# Side-chain changes in a minibinder against a minor tail protein

This site on the minor tail protein poses a mixed chemical problem. Its strands present backbone groups that need hydrogen-bond partners, its aromatic and aliphatic side chains need cover from water, and its loops carry charges of both signs. A helical minibinder of 88 residues has to accommodate all of these at once.

Every verdict on binding comes from a prediction, and the structures too are computed rather than measured.

Target sequence: MSLRTFKQDPDAVLDYTLNWASWLAPGDTITSATATVSPSGGLTVGTVSNTVDAVTVWVQAGTAGNKYDVTVHVITNGGREDDRTFTVEIKEM

Starting binder, the initial running best: SLSLREQARLLMRNIRRNLREFAANGMSPKIHRGLVDLVAATPSHHLRFDIMQEAQADAKNSPKLLRIFDSFAENVDEARNVFYKMRQ

Predicted starting complex, target first:
């Protein structure tokens, strides 16, 4: 699914929650979540946490004027894995 | 230039207008309630990406709803950053 780009001030620390409920098989749950950023060296991922069906990612830093792709990787109890990517544009706000 | 308090006030007014526009243009009641809850949490900086994602999907076949959604999402983005700065 094409997701809109989100904007964030380089001095802000903000969170984003992604939901996998409709993708998960009945009875399956998220057991692991990690996040990476591309390009590297700017935007920083802080805490990554998950519930049984959602992941919350904390995001900070980055260079004003740049866009960063944050990719969240989940592993489920049933052994499935999935990636989802959202884009953050760092903008003086 | 406007103060942070004035910016927040105007953004919240615009967000509340967007919510009325969604209702007036046939957004699903379940999705609409999710957006109302998201807006109530906006001063605390939390973005429920899942509700935003569902709302965008609900609007995908209506050019009018998509325009309202784009305005709403931009207002929410700006408001989250303004409220964060007000706390600093």
């Amino acid at each position: 699914m094409s997701l809109r780009t989100f904007k964030q001030d380089p001095d802000a620390v903000l969170d984003y929650t992604l939901n996998w409920a409709s993708w998960l098989a009945p009875g399956d749950t998220i057991t692991s979540a990690t996040a990476t950023v591309s390009p590297s060296g700017g935007l920083t991922v802080g805490t990554v946490s998950n519930t049984v069906d959602a992941v919350t990612v904390w995001v900070q830093a980055g260079t004003a004027g740049n866009k960063y792709d944050v990719t969240v990787h989940v592993i489920t109890n049933g052994g499935r894995e999935d990636d989802r990517t959202f884009t953050v544009e760092i903008k003086e706000m | 230039s406007l103060s942070l308090r004035e910016q927040a006030r105007l953004l919240m007014r615009n967000i509340r207008r967007n919510l009325r526009e969604f209702a007036a243009n046939g957004m699903s009641p379940k999705i609409h309630r999710g957006l109302v809850d998201l807006v109530a949490a906006t001063p605390s900086h939390h973005l429920r990406f899942d509700i935003m994602q569902e709302a965008q999907a609900d609007a995908k076949n209506s050019p009018k709803l998509l325009r309202i959604f784009d305005s709403f999402a931009e207002n929410v983005d700006e408001a989250r950053n303004v409220f964060y700065k007000m706390r600093q």

## 1. p.Asp77Met

Binder Asp77, in helix 4, forms a salt bridge with target Arg4, lies against Phe6 and hydrogen-bonds to the Lys7 backbone. With methionine, predicted binding is weaker, and the start remains the running best. The candidate has no reliable modelled pose, so the loss of the carboxylate's polar contacts is only a plausible cause.

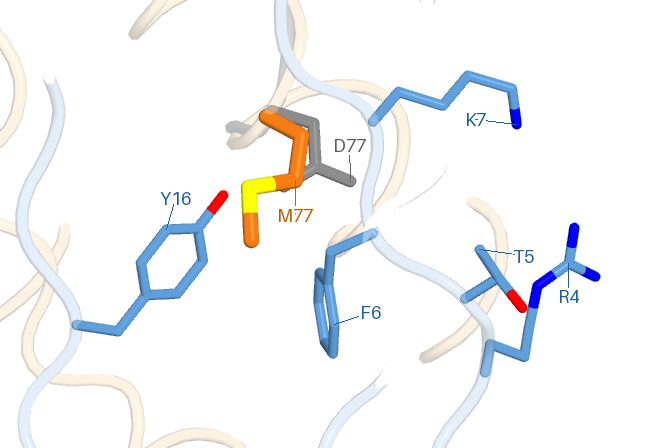
The p.Asp77Met site, with the old side chain gray, the new one orange, and target residues including Arg4, Phe6 and Lys7 blue. Throughout, dashed lines are the polar contacts of just the one model drawn; a bond that most other predictions lack is treated as absent in the text.

## 2. p.Phe49Glu

In helix 3, binder Phe49 touches target Leu3, Phe6, Thr17, Leu18 and Phe86, and pairs its backbone with that of Thr17. Predicted binding is essentially unchanged, so phenylalanine stays. Glu49 keeps the Phe6 contact and forms a salt bridge with target Arg4, while binder Glu74 reaches target Lys91. New charge pairs may offset the lost packing and backbone bond.

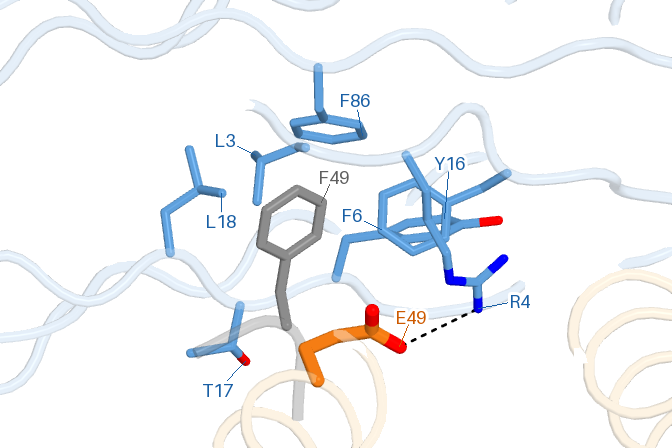
The p.Phe49Glu change beside target Arg4, Phe6, Thr17 and Phe86.

## 3. p.Phe49Tyr and p.Asp77Leu

This candidate adds a hydroxyl to the binder ring facing target Phe6, Leu18 and Phe86, and removes the carboxylate paired with target Arg4. Predicted binding is much weaker, and neither change is kept. No dependable pose emerges, and the effects of the changes cannot be separated.

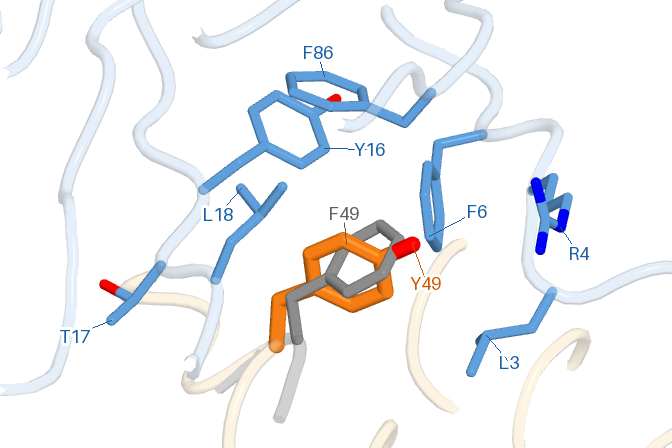
The p.Phe49Tyr change near target Phe6, Leu18 and Phe86.

## 4. p.His45Gly

His45 sits in a binder loop and rests against target Leu14. Glycine is expected to enhance affinity greatly, and this candidate becomes the running best.

Gly45 only grazes target Leu14 and Asp15, but binder Leu47 gains a backbone-to-backbone hydrogen bond with Asp15. Binder Met52 now meets target Phe6, and binder Gln56 bonds to the target Arg4 backbone, although salt bridges to target Asp9 and Asp15 disappear. Glycine's conformational freedom probably lets the loop settle along the target strand.

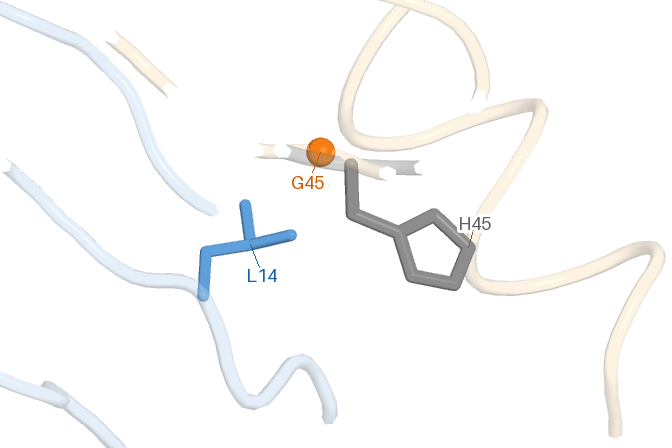
The p.His45Gly change next to target Leu14.

## 5. p.Gln56Glu

Binder Gln56, in helix 3, contacts target Leu3 as well as the Arg4 backbone. Glutamate makes predicted binding much weaker, and the running best stands. Glu56 forms a salt bridge with target Arg4, which loses its contacts with binder Ala73, Glu74 and Asp77. In this background, the new charge appears to draw the arginine away from helix 4.

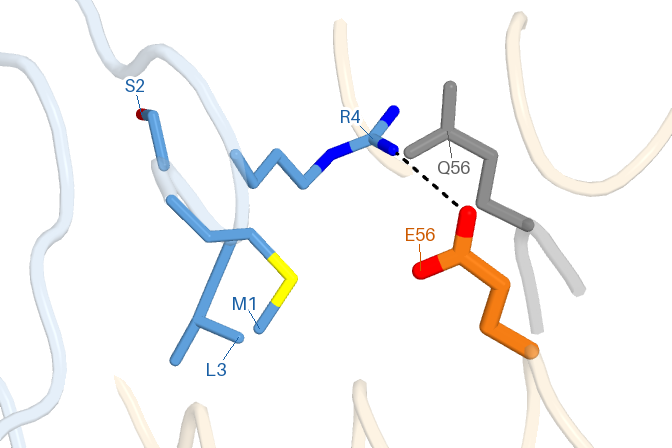
The p.Gln56Glu change with target Leu3 and Arg4.

## 6. p.Gln56Leu

The same binder glutamine, lying by target Leu3 and Arg4, becomes leucine. The change is expected to reduce affinity and is set aside. Leu56 still touches Leu3, but its side chain cannot hydrogen-bond to the Arg4 backbone, which may account for the cost.

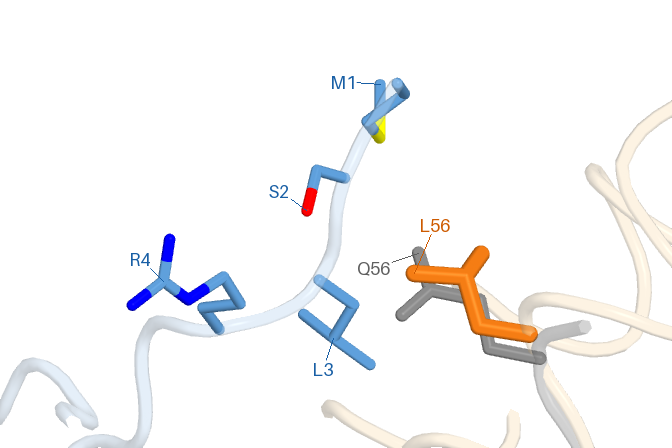
The p.Gln56Leu change with target Leu3 and Arg4.

## 7. p.Glu74Trp

From helix 4, binder Glu74 forms salt bridges with target Arg4 and Lys7. Predicted binding is far weaker with tryptophan, so glutamate remains. The binder cannot be placed with confidence, though a bulky neutral ring seems a poor match for these positive side chains.

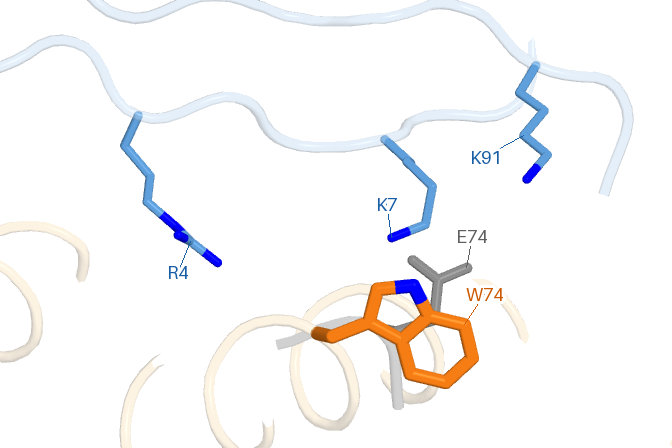
The p.Glu74Trp change among target Arg4, Lys7 and Lys91.

## 8. p.Asp50Thr and p.Gln56Glu

Both changes lie in binder helix 3, where Asp50 touches target Asn19 and Gln56 meets target Leu3 and the Arg4 backbone. Predicted binding is stronger, and the pair joins Gly45 in the running best.

Thr50 keeps the Asn19 contact and adds a hydrogen bond to its backbone. Glu56 rests on Leu3 without pairing with Arg4, and binder Glu74 loses its salt bridges. Since p.Gln56Glu alone is unfavorable, Thr50 likely drives the gain, although it is never tested without Glu56.

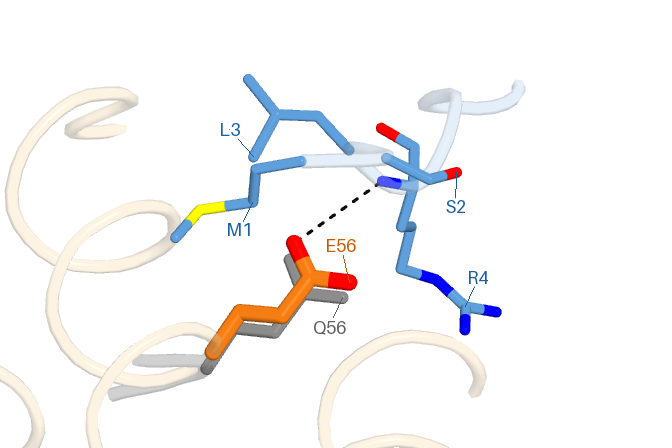
The p.Gln56Glu change of this pair, beside target Leu3 and Arg4.

## 9. p.Arg80Leu

Binder Arg80, in helix 4, lies across target Leu14 and Tyr16, hydrogen-bonding to Tyr16 and to the Asp15 backbone. Leucine is expected to reduce affinity sharply and is not adopted. There is no trustworthy pose to inspect, but leucine presumably lacks the reach and hydrogen-bond donors that this strand calls for.

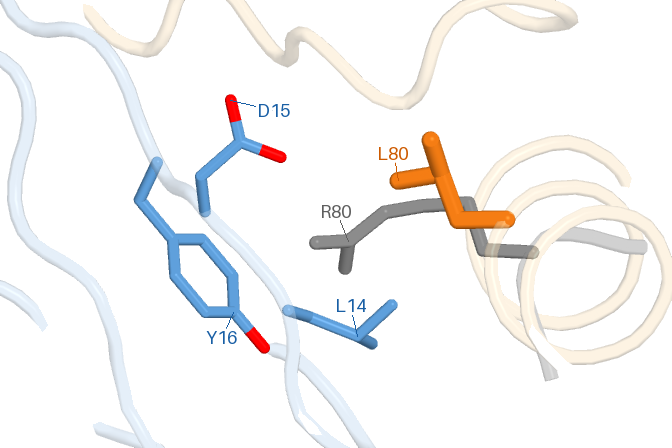
The p.Arg80Leu change facing target Leu14, Asp15 and Tyr16.

## 10. p.Asn81Ser

Next along binder helix 4, Asn81 hydrogen-bonds to the target backbone at Lys7 and Asp9 and touches Gln8 and Met93. Serine gives weaker predicted binding, so asparagine stays. Ser81 holds on to Asp9 and Met93 but loses Lys7 and Gln8, suggesting that it is too short to span this stretch.

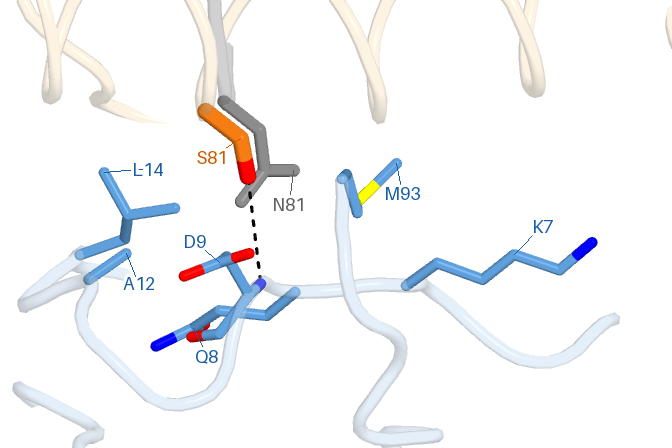
The p.Asn81Ser change with target Lys7, Gln8, Asp9 and Met93.

## 11. p.Glu74Tyr

In the current running best, binder Glu74 only brushes target Arg4. With tyrosine, predicted binding is much weaker, and the change is dropped. Tyr74 leans on target Lys7, while binder Glu56 leaves target Leu3. These shifts hardly explain so large an effect, though a negative charge may matter here even without a steady salt bridge.

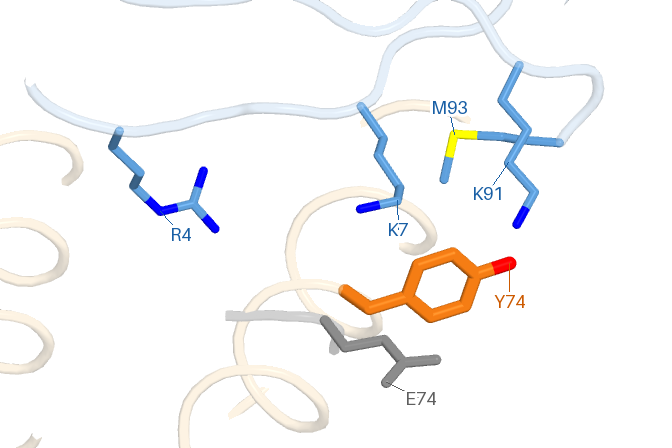
The p.Glu74Tyr change near target Arg4, Lys7, Lys91 and Met93.

## 12. p.Phe49Val

Binder Phe49 now contacts target Phe6, Leu18 and Phe86 and retains its backbone bond to Thr17. Valine is expected to enhance affinity substantially and enters the running best.

Val49 preserves all of these contacts and also fits against target Tyr16 and Thr17. Binder Gln53 gains a hydrogen bond to the target Thr85 backbone, and binder Glu74 again pairs with target Arg4 and Lys7. A compact hydrophobic group may let helix 3 seat better than the ring allows.

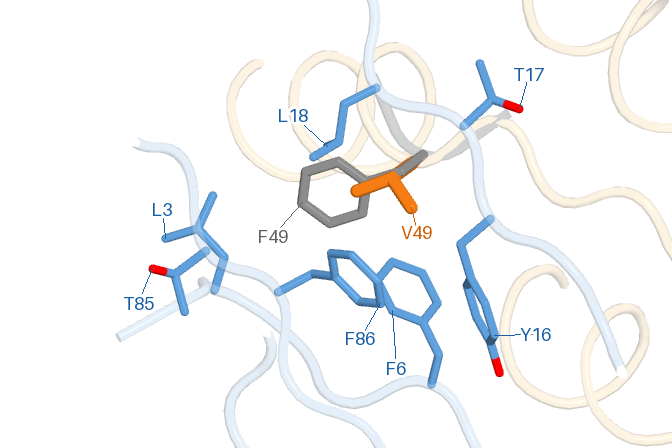
The p.Phe49Val change amid target Phe6, Tyr16, Thr17, Leu18 and Phe86.

## 13. p.Lys60Ile

Binder Lys60, in helix 3, makes only glancing contact with target Leu3. Predicted binding is about the same with isoleucine, and lysine is retained. Ile60 is just as marginal, consistent with a position on the rim of the interface.

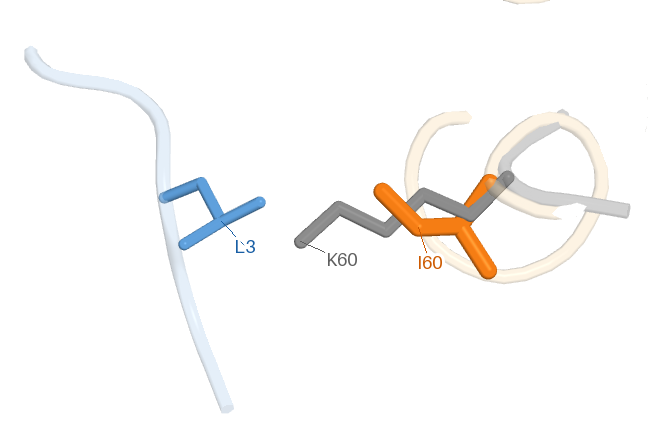
The p.Lys60Ile change and target Leu3.

## 14. p.Glu56Pro and p.Glu74Arg

Binder Glu56 touches target Leu3 and bonds to the Arg4 backbone, while binder Glu74 pairs with target Arg4 and Lys7. Together the changes are expected to reduce affinity severely, and both glutamates stay.

Neither new residue keeps a stable contact with the target, and binder Leu47 and Gln53 lose their bonds to the target backbone at Asp15 and Thr85. Proline may distort helix 3 and arginine may repel the target's positive charges, but their shares are unknown.

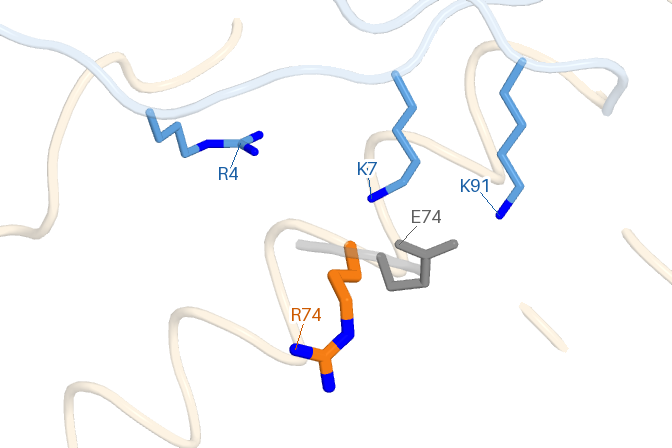
The p.Glu74Arg change with target Arg4, Lys7 and Lys91.

## 15. p.Tyr84Phe

In helix 4, binder Tyr84 covers target Ala12, Val13 and Leu14. Phenylalanine leaves predicted affinity roughly level, so the running best keeps tyrosine. Phe84 covers the same residues, which implies that the hydroxyl adds little.

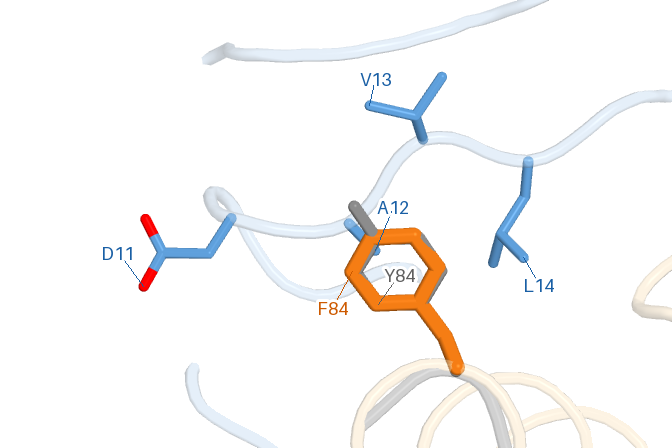
The p.Tyr84Phe change over target Ala12, Val13 and Leu14.

## 16. p.Thr50Ile

Binder Thr50 sits against target Asn19 and hydrogen-bonds to its backbone. Predicted binding is far weaker with isoleucine, and threonine remains. Ile50 scarcely reaches Asn19, and binder Glu74 loses its salt bridge to target Arg4. Threonine and isoleucine are both beta-branched, so the missing hydroxyl or the added bulk is the likely cause.

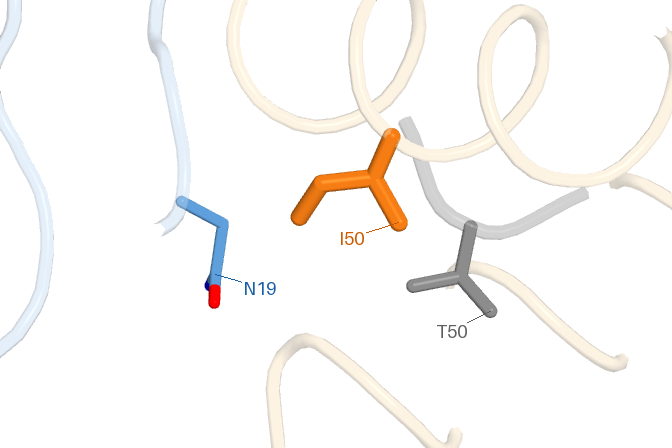
The p.Thr50Ile change by target Asn19, with the old binder superimposed on the new pose.

## 17. p.Arg87Gly

Binder Arg87, near the end of helix 4, just skims target Leu14. Glycine makes little difference to predicted binding and is not carried forward. Gly87 has no persistent target contact, and binder Glu56 slips off target Leu3. The arginine side chain seems to contribute little.

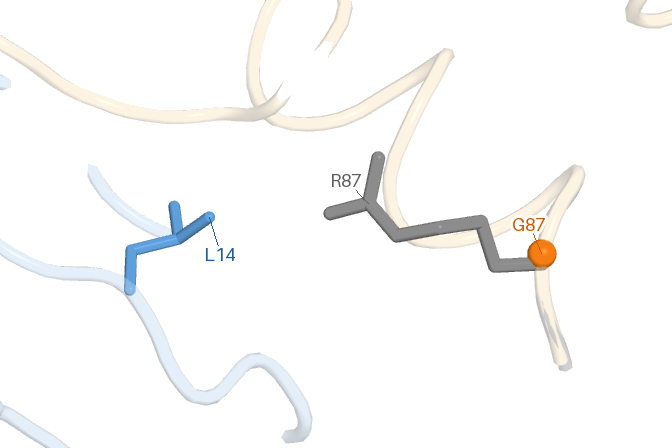
The p.Arg87Gly change and target Leu14.

## The overall best and what the target wants

Candidate 12 is the overall best, with predicted binding much stronger than that of the start. It carries p.His45Gly, p.Phe49Val, p.Asp50Thr and p.Gln56Glu.

Final binder: SLSLREQARLLMRNIRRNLREFAANGMSPKIHRGLVDLVAATPSGHLRVTIMQEAEADAKNSPKLLRIFDSFAENVDEARNVFYKMRQ

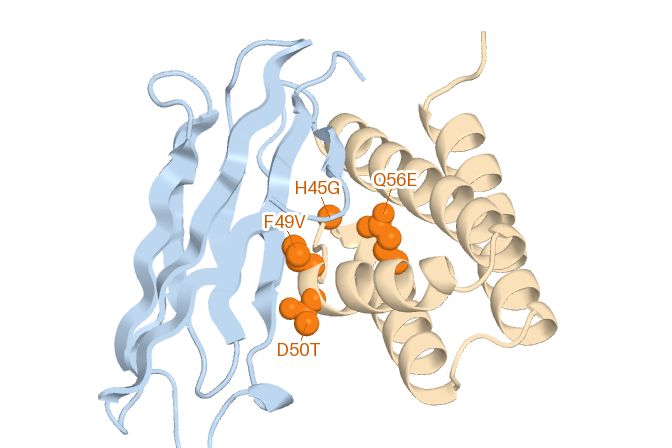
The final complex, with the target pale blue, the binder pale orange, and side chains that differ from the start as orange spheres.

The predictions favor a binder that pairs its backbone with the target strand at Asp15 and Thr17, here through binder Leu47 and Val49. Around that pairing, they favor glycine at binder position 45, compact hydrophobic valine at 49, and threonine at 50 to hydrogen-bond to the target Asn19 backbone.

On binder helix 4, they favor acidic residues at 74 and 77, facing target Arg4 and Lys7, together with Arg80 and Asn81, whose polar groups reach the target backbone. Either tyrosine or phenylalanine serves at binder position 84, and peripheral positions 60 and 87 tolerate the changes tried.

They argue against hydrophobic replacements at binder positions 50, 56, 74, 77 and 80, and against shortening Asn81. Glutamate at 56 calls for care: it is favored only alongside Thr50, and without that partner it appears to compete with helix 4 for target Arg4.